The target is a WXG100 family type VII secretion target from Actinoplanes.

Target sequence: MPEEMSSTKFRVAMDEFAAAIGVVETQSRIVHESLAGISRDFRSVSTLWQSPAAMTFEPLRTEYQRSADDLDDVLAGILHRMRITYQNYLDAERKAVQNLTAQGGNA

Starting binder sequence: MTKPIIAALRSFLSRFLRVFKRLIDRSDDDETKSVFIRMAERLAEELKKLIRSLADRDDDDDDDDDD

Predicted complex (target, then binder):
């Protein structure tokens, strides 16, 4: 059925987009946890920072932490926009269907 | 939409690798260098996985609209 195939194609595409959001969510969480693990590893290295070189390492550790915070913020924003985009596609499809039925005829 | 995100993630990867390079260069002992190298490798692996996940989902090619 052509209409059923078109509706099925839209449903399949939306299912694939939802799956992509899920993959990005999972990978973003793993990146966040990796950033946190690295922060923890800096603490395990902190006994090595008792040396005179510790003064040169601390600014770099701070720069890492700021970059990690920036990336975490970007990842959260990416997921937010993907979820919004997904909802916009659902809303546009729902409105298109409603407009066809509300006009009382097939155009 | 994914292309600007991929570019931003690659920029972060470059920023992180630069920080770790400086940490490694300033390290005098092999144990400390190894820790920073492993940190860099772990983070690079996870960022590359995320980038590849976005590229694999890629719908920015020509949609196969019948119309």
């Amino acid at each position: 059925m052509p209409e059923e195939m078109s509706s099925t194609k839209f449903r399949v595409a939306m299912d694939e987009f939802a799956a992509a959001i899920g993959v990005v969510e999972t990978q973003s969480r793993i990146v966040h946890e990796s950033l946190a693990g690295i922060s923890r590893d800096f603490r395990s290295v902190s006994t090595l920072w008792q040396s005179p070189a510790a003064m040169t390492f601390e600014p770099l550790r701070t720069e890492y932490q700021r970059s990690a915070d920036d990336l975490d913020d970007v990842l959260a924003g990416i997921l937010h926009r993907m979820r919004i985009t997904y909802q916009n596609y659902l809303d546009a499809e729902r409105k298109a269907v409603q407009n066809l039925t509300a006009q009382g005829g097939n155009a | 939409m994914t292309k600007p995100i991929i570019a931003a993630l690659r920029s972060f990867l470059s920023r992180f690798l630069r920080v770790f390079k400086r940490l490694i260069d300033r390290s005098d002992d092999d144990e400390t260098k190894s820790v920073f190298i492993r940190m860099a490798e772990r983070l690079a692996e996870e960022l590359k996985k995320l980038i590849r996940s976005l590229a694999d989902r890629d719908d920015d090619d020509d949609d196969d609209d019948d119309d």

All structures and binding outcomes described here are computer predictions, not measurements.

## Step 1

M39I, in the binder's second helix, has a strongly negative predicted effect. Met39 lies against the target's Ile38, Asp41 and Phe42, but with isoleucine the model cannot place the binder reliably. Branching close to the backbone may fit poorly here. The starting design remains the parent sequence, the best so far and the basis for the next mutation.

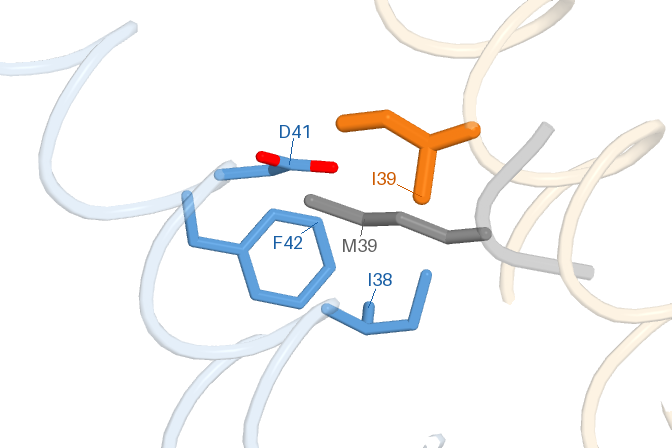
M39I beside target Ile38, Asp41 and Phe42, with the old side chain in gray, the new one in orange and target residues in blue. The close-ups each come from a single predicted structure, whose polar contacts are dashed; the text follows the consensus of the predictions, so the two can differ.

## Step 2

For M39Q, the predicted effect is strongly negative, and no dependable complex emerges. Glutamine is unbranched near the backbone, like methionine, but its polar amide probably suits the target's greasy Ile38 and Phe42 poorly. Met39 stays.

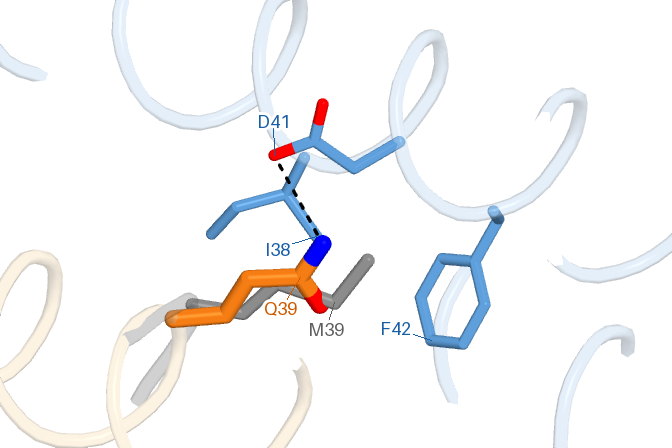
M39Q with target Ile38, Asp41 and Phe42.

## Step 3

Together, F20Q and K49S have a large negative predicted effect and leave the pose uncertain. Phe20, in the first helix, rests on target Ile38 and Tyr64, while Lys49, in the second, only grazes target Gln27. Losing the aromatic ring is the likelier cause, though neither mutation is tested alone. Both are dropped.

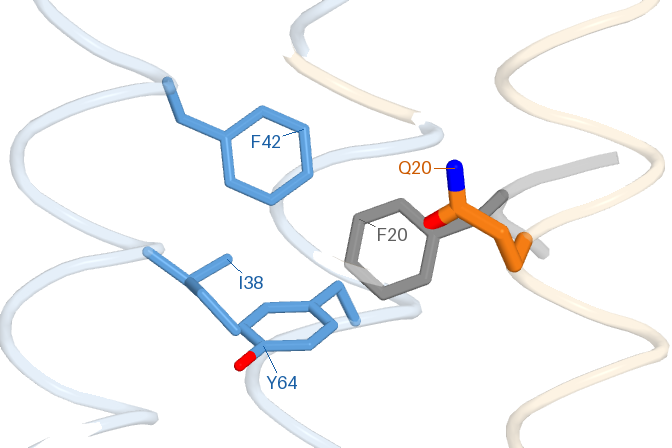
F20Q with target Ile38, Phe42 and Tyr64.

## Step 4

R57L, late in the second helix, has a positive predicted effect. Leucine keeps arginine's contact with target Ala20, while binder Leu47 loses touch with target Val31. The contacts alone do not explain the gain, but an uncharged side chain may better suit the nonpolar surface around Ala20. Leu57 enters the parent sequence.

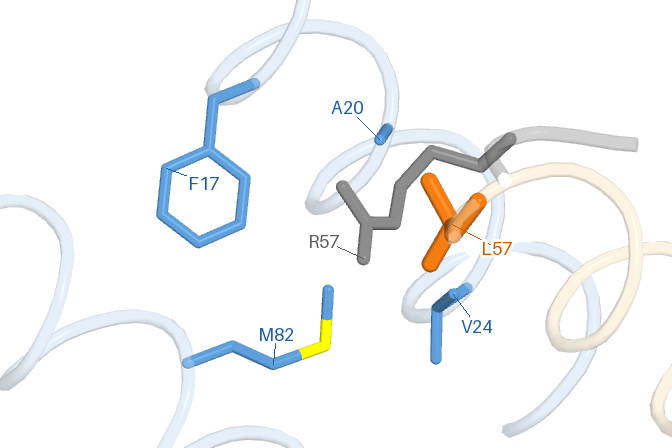
R57L with target Phe17, Ala20, Val24 and Met82.

## Step 5

The predicted effect of L23M with L54E is strongly negative, with no trustworthy placement of the binder. Leu23, in the first helix, nestles among target Phe42, Phe57 and Leu60, and Leu54 brushes target Val24. A more flexible chain in that cluster or a charge beside the valine could be responsible. The parent sequence is unchanged.

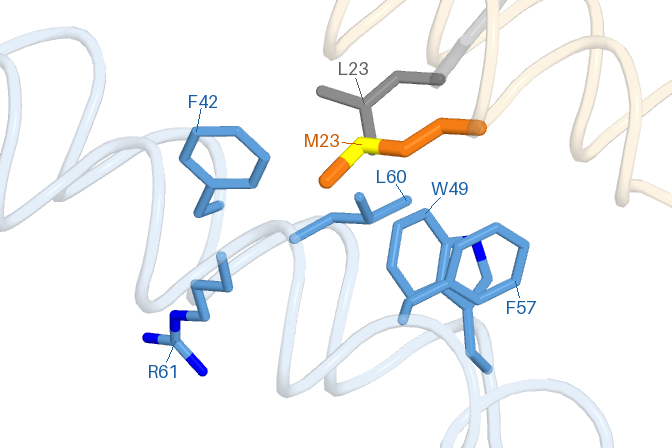
L23M with target Phe42, Trp49, Phe57, Leu60 and Arg61.

## Step 6

Combining F12M, L23M, F36Y and L57R gives a large negative predicted effect and an unresolved binding mode. Phe12 had covered target Asp70, Leu71 and Val74, and Phe36 had met target Phe42, Val45 and Trp49. The set removes one ring, adds a hydroxyl to another, alters Leu23 and reverses step 4, so no single cause stands out. None is kept.

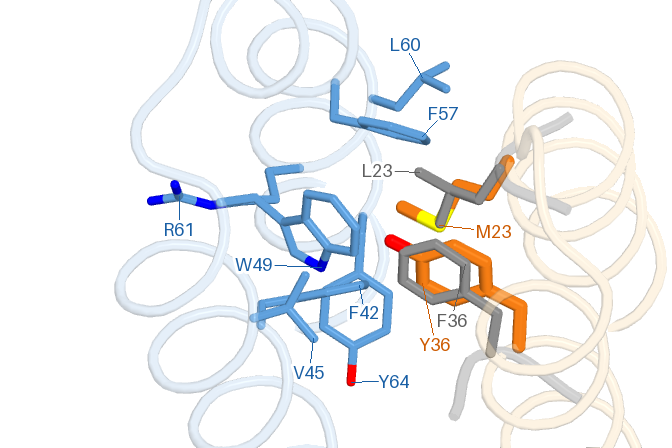
L23M and F36Y with target residues including Phe42, Val45, Trp49 and Phe57.

## Step 7

With F12R, L23I, L50I and L57F, the predicted effect is strongly negative. The model no longer settles on a pose. Arginine puts a charge where Phe12 met target Leu71 and Val74, a plausible liability. The other three reshape hydrophobic side chains, including Leu50 beside target Val24 and Gln27, and their separate effects are unknown. The set is discarded.

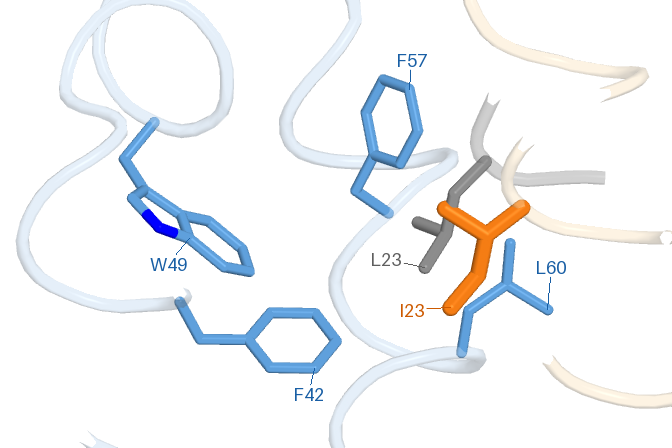
L23I with target Phe42, Trp49, Phe57 and Leu60.

## Step 8

R15Q, in the first helix, has a negative predicted effect. Arg15 lies against target Ser67, hydrogen bonds to it and forms a salt bridge with target Asp70. Glutamine retains only the hydrogen bond, and a new contact between binder Leu54 and target Val24 does not compensate. Arginine's charge and reach appear useful in this pose, and it stays.

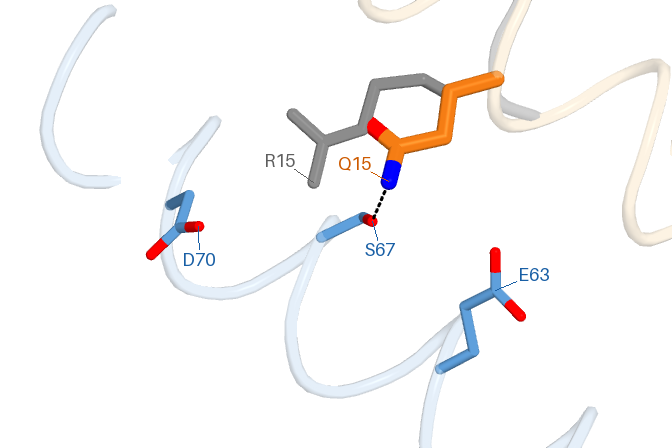
R15Q with target Glu63, Ser67 and Asp70.

## Step 9

For R22F, the predicted effect is large and negative, and the complex becomes uncertain. Arg22, in the first helix, does two jobs: it leans on target Leu60 and pairs its charge with target Glu63. Phenylalanine could supply the nonpolar contact but not the salt bridge, which may explain the loss. Arg22 is retained.

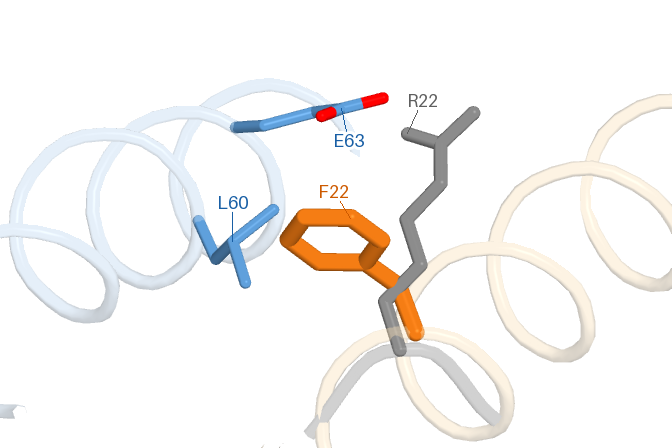
R22F with target Leu60 and Glu63.

## Step 10

M39V has a strongly negative predicted effect. In the current parent sequence, Met39 touches target Ile38 and Asp41, whereas valine yields no reliable pose. Like isoleucine, valine branches next to the backbone, which favors helices less and may crowd this site. It is not adopted.

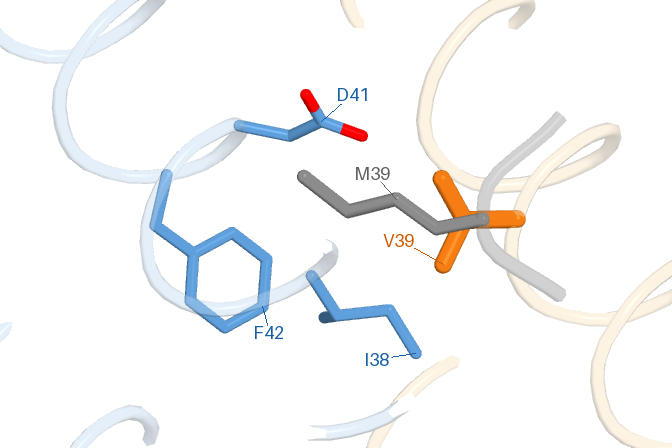
M39V with target Ile38, Asp41 and Phe42.

## Step 11

V35L and L50I, both in the second helix, together have a positive predicted effect. The longer Leu35 makes firm contact with target Val45, which valine only skimmed. Ile50 keeps target Gln27 and trades Val24 for Ile30 and Val31.

Elsewhere, binder Met1, Ile5 and Leu9 gain contacts with target Met82, Val24 and Leu71, respectively, while binder Arg15 and Phe20 lose some packing. Broader hydrophobic coverage may account for the gain, but the credit cannot be divided. Both mutations join the parent sequence.

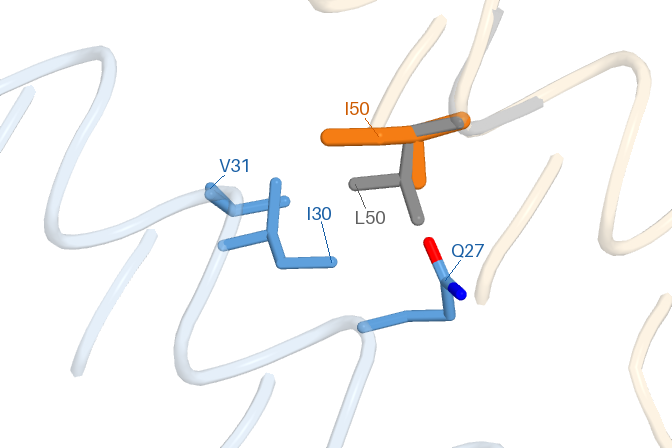
L50I with target Gln27, Ile30 and Val31, the old binder laid onto the new pose.

## Step 12

The pair F20P and L47D has a large negative predicted effect, leaving no credible docked structure. Phe20 had contacted target Ile38 and Phe42, and Leu47 target Val31. Proline removes a ring and may kink the first helix, while aspartate brings a charge to a nonpolar contact. Either could be costly, and both are dropped.

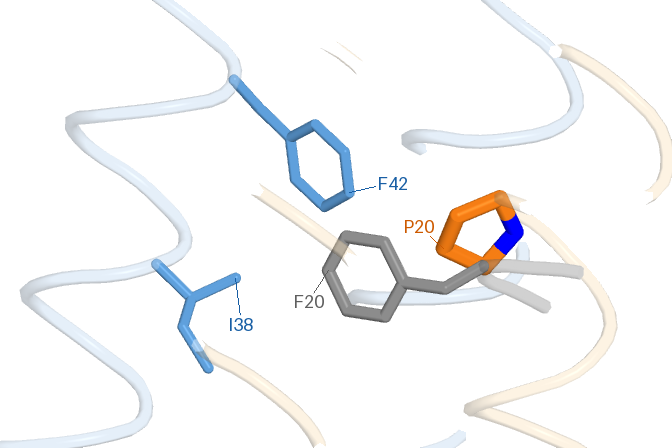
F20P with target Ile38 and Phe42.

## Step 13

For S27R with E46Q, the predicted effect is strongly negative. Arg27, in the loop between the helices, makes fuller contact with target Phe57 than serine did. Gln46 touches target Ile30 but lacks glutamate's hydrogen bond to target Ser34. Binder Arg15 also loses its hydrogen bond to target Ser67, and binder Phe36 parts from target Phe42. These scattered losses may outweigh the new contacts. The parent sequence stands.

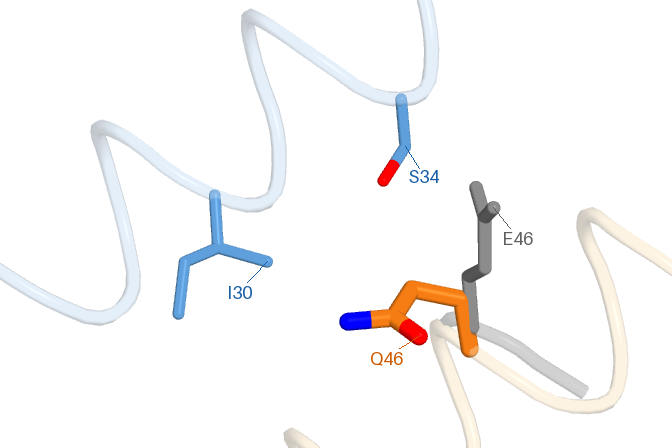
E46Q with target Ile30 and Ser34.

## Step 14

L9V, R26Y, L47A and L57F jointly have a strongly negative predicted effect, and the binder's position becomes unclear. Two mutations shorten leucines that reach target Leu71 and Val31. The others put rings where Arg26 meets target Thr56 and Leu60 and where Leu57 grazes target Val23. Gaps, crowding or both could be at work. None carries forward.

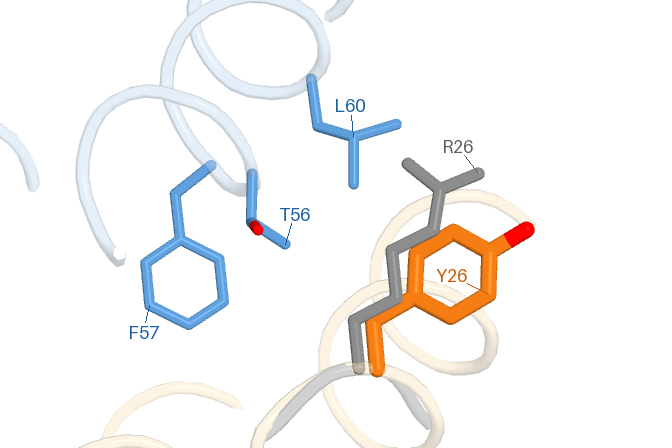
R26Y with target Thr56, Phe57 and Leu60, the variant laid onto the earlier design's pose.

## Step 15

I5D, early in the first helix, has a large negative predicted effect. Ile5 touches target Val24 and Ile78. Aspartate keeps Ile78, loses Val24 and gains a salt bridge with target Arg81, while several other contacts rearrange. The ion pair apparently cannot repay the cost of placing a charge against hydrophobic residues. Ile5 stays.

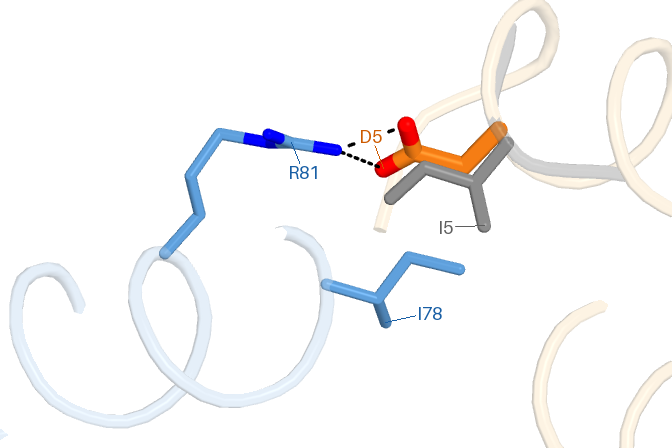
I5D with target Ile78 and Arg81, the old binder laid onto the new pose.

## Step 16

Taken together, V19I, T32V, M39A and E46P have a positive predicted effect. The pose shifts. In the first helix, Ile19 keeps target Glu63 and exchanges Leu60 for Tyr64. In the second, Val32 lightly touches target Leu48, where threonine had met Phe57. Ala39 retains only target Ile38, and Pro46 gives up the hydrogen bond to target Ser34 to lie against Gln27, Ile30 and Val31.

Binder Phe20 regains target Tyr64, binder Leu35 reaches target Asp41, and contacts near the binder's N-terminus are lost or rearranged. Small, nonpolar Ala39 and compact Pro46 may let the helix settle differently, but no mutation is isolated. All four enter the parent sequence.

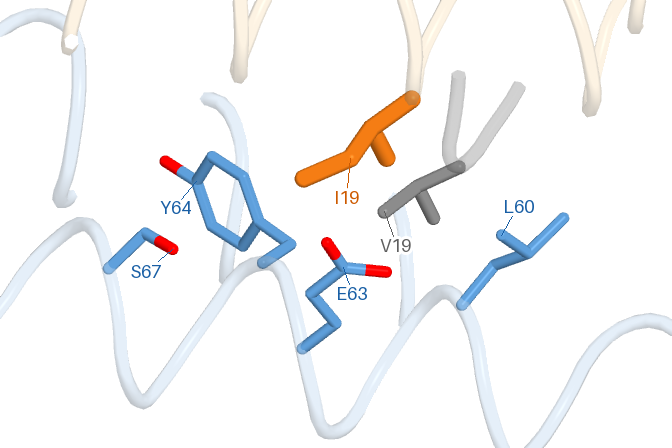
V19I with target Leu60, Glu63, Tyr64 and Ser67.

## Step 17

The predicted effect of K49A with D60R is neutral. Ala49 touches target Gln27, as lysine did. In the binder's acidic tail, Arg60 replaces a like-charge encounter with target Glu16 with a salt bridge. That looks favorable, but an ion pair on a presumably mobile, exposed tail may be worth little. Neither mutation is kept.

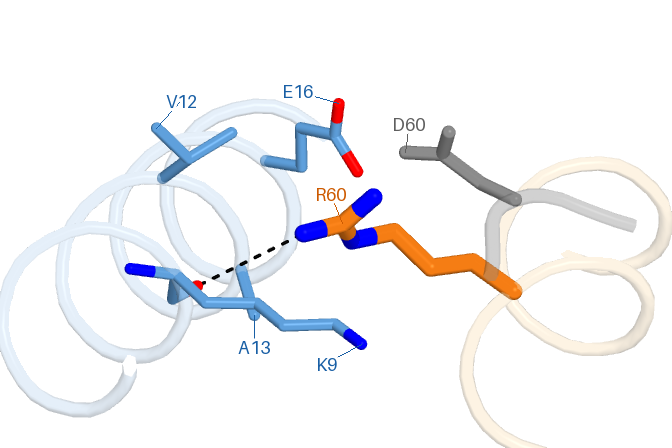
D60R with target Lys9, Val12, Ala13 and Glu16.

## Step 18

K49H and L54V, in the second helix, have essentially no predicted effect as a pair. His49 adds target Val23 to the Gln27 contact, while Val54 loses target Met82 and only brushes Val24. Binder Asp60 also no longer sits close to target Glu16. Small gains and losses may cancel, and the parent sequence is retained.

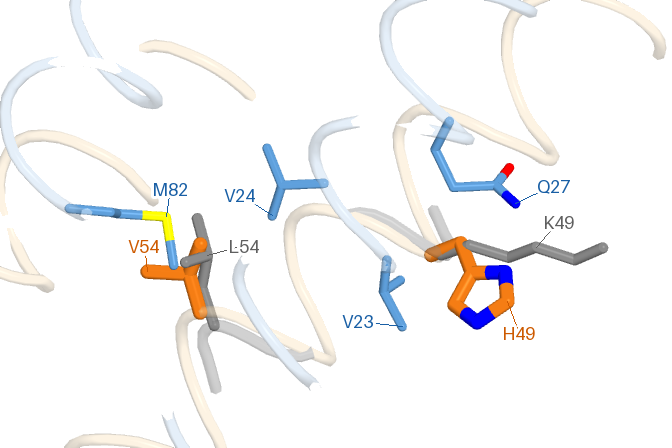
K49H and L54V with target Val23, Val24, Gln27 and Met82.

## The resulting design

The best design comes from step 16 and carries V19I, T32V, V35L, M39A, E46P, L50I and R57L. Its predicted binding is much better than that of the starting design, and its interface is modelled with confidence.

Final binder sequence: MTKPIIAALRSFLSRFLRIFKRLIDRSDDDEVKSLFIRAAERLAEPLKKIIRSLADLDDDDDDDDDD

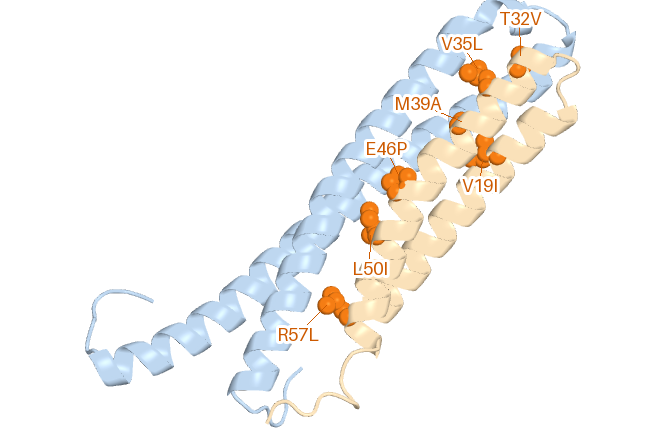
The final complex, with the target in pale blue, the binder in pale orange and side chains that differ from the start as orange spheres.

## What this target wants

The predictions favor two helices presenting a long hydrophobic face. On the first, aromatic Phe12, Phe16 and Phe20 cover the target surface formed by Leu35, Ile38, Tyr64, Leu71 and Val74. Binder Leu23 fits among target Phe42, Trp49, Phe57 and Leu60, and binder Ile5 and Leu9 meet target Ile78. On the second helix, the favored design has nonpolar side chains at positions 35, 36, 43, 46, 47, 50, 54 and 57, running from target Val45 to Phe17. Position 39 accepts methionine, or alanine alongside the other step 16 mutations, but disfavors isoleucine, valine and glutamine.

Arginines at 15 and 22, near the target's Asp70 and Glu63, are preferred over the replacements tried, although in the final pose it is binder Arg18 that pairs with Glu63. Position 49 and tail position 60 appear tolerant. The predictions argue against putting charged or polar groups into the hydrophobic face, even when they gain a salt bridge, as aspartate does at position 5.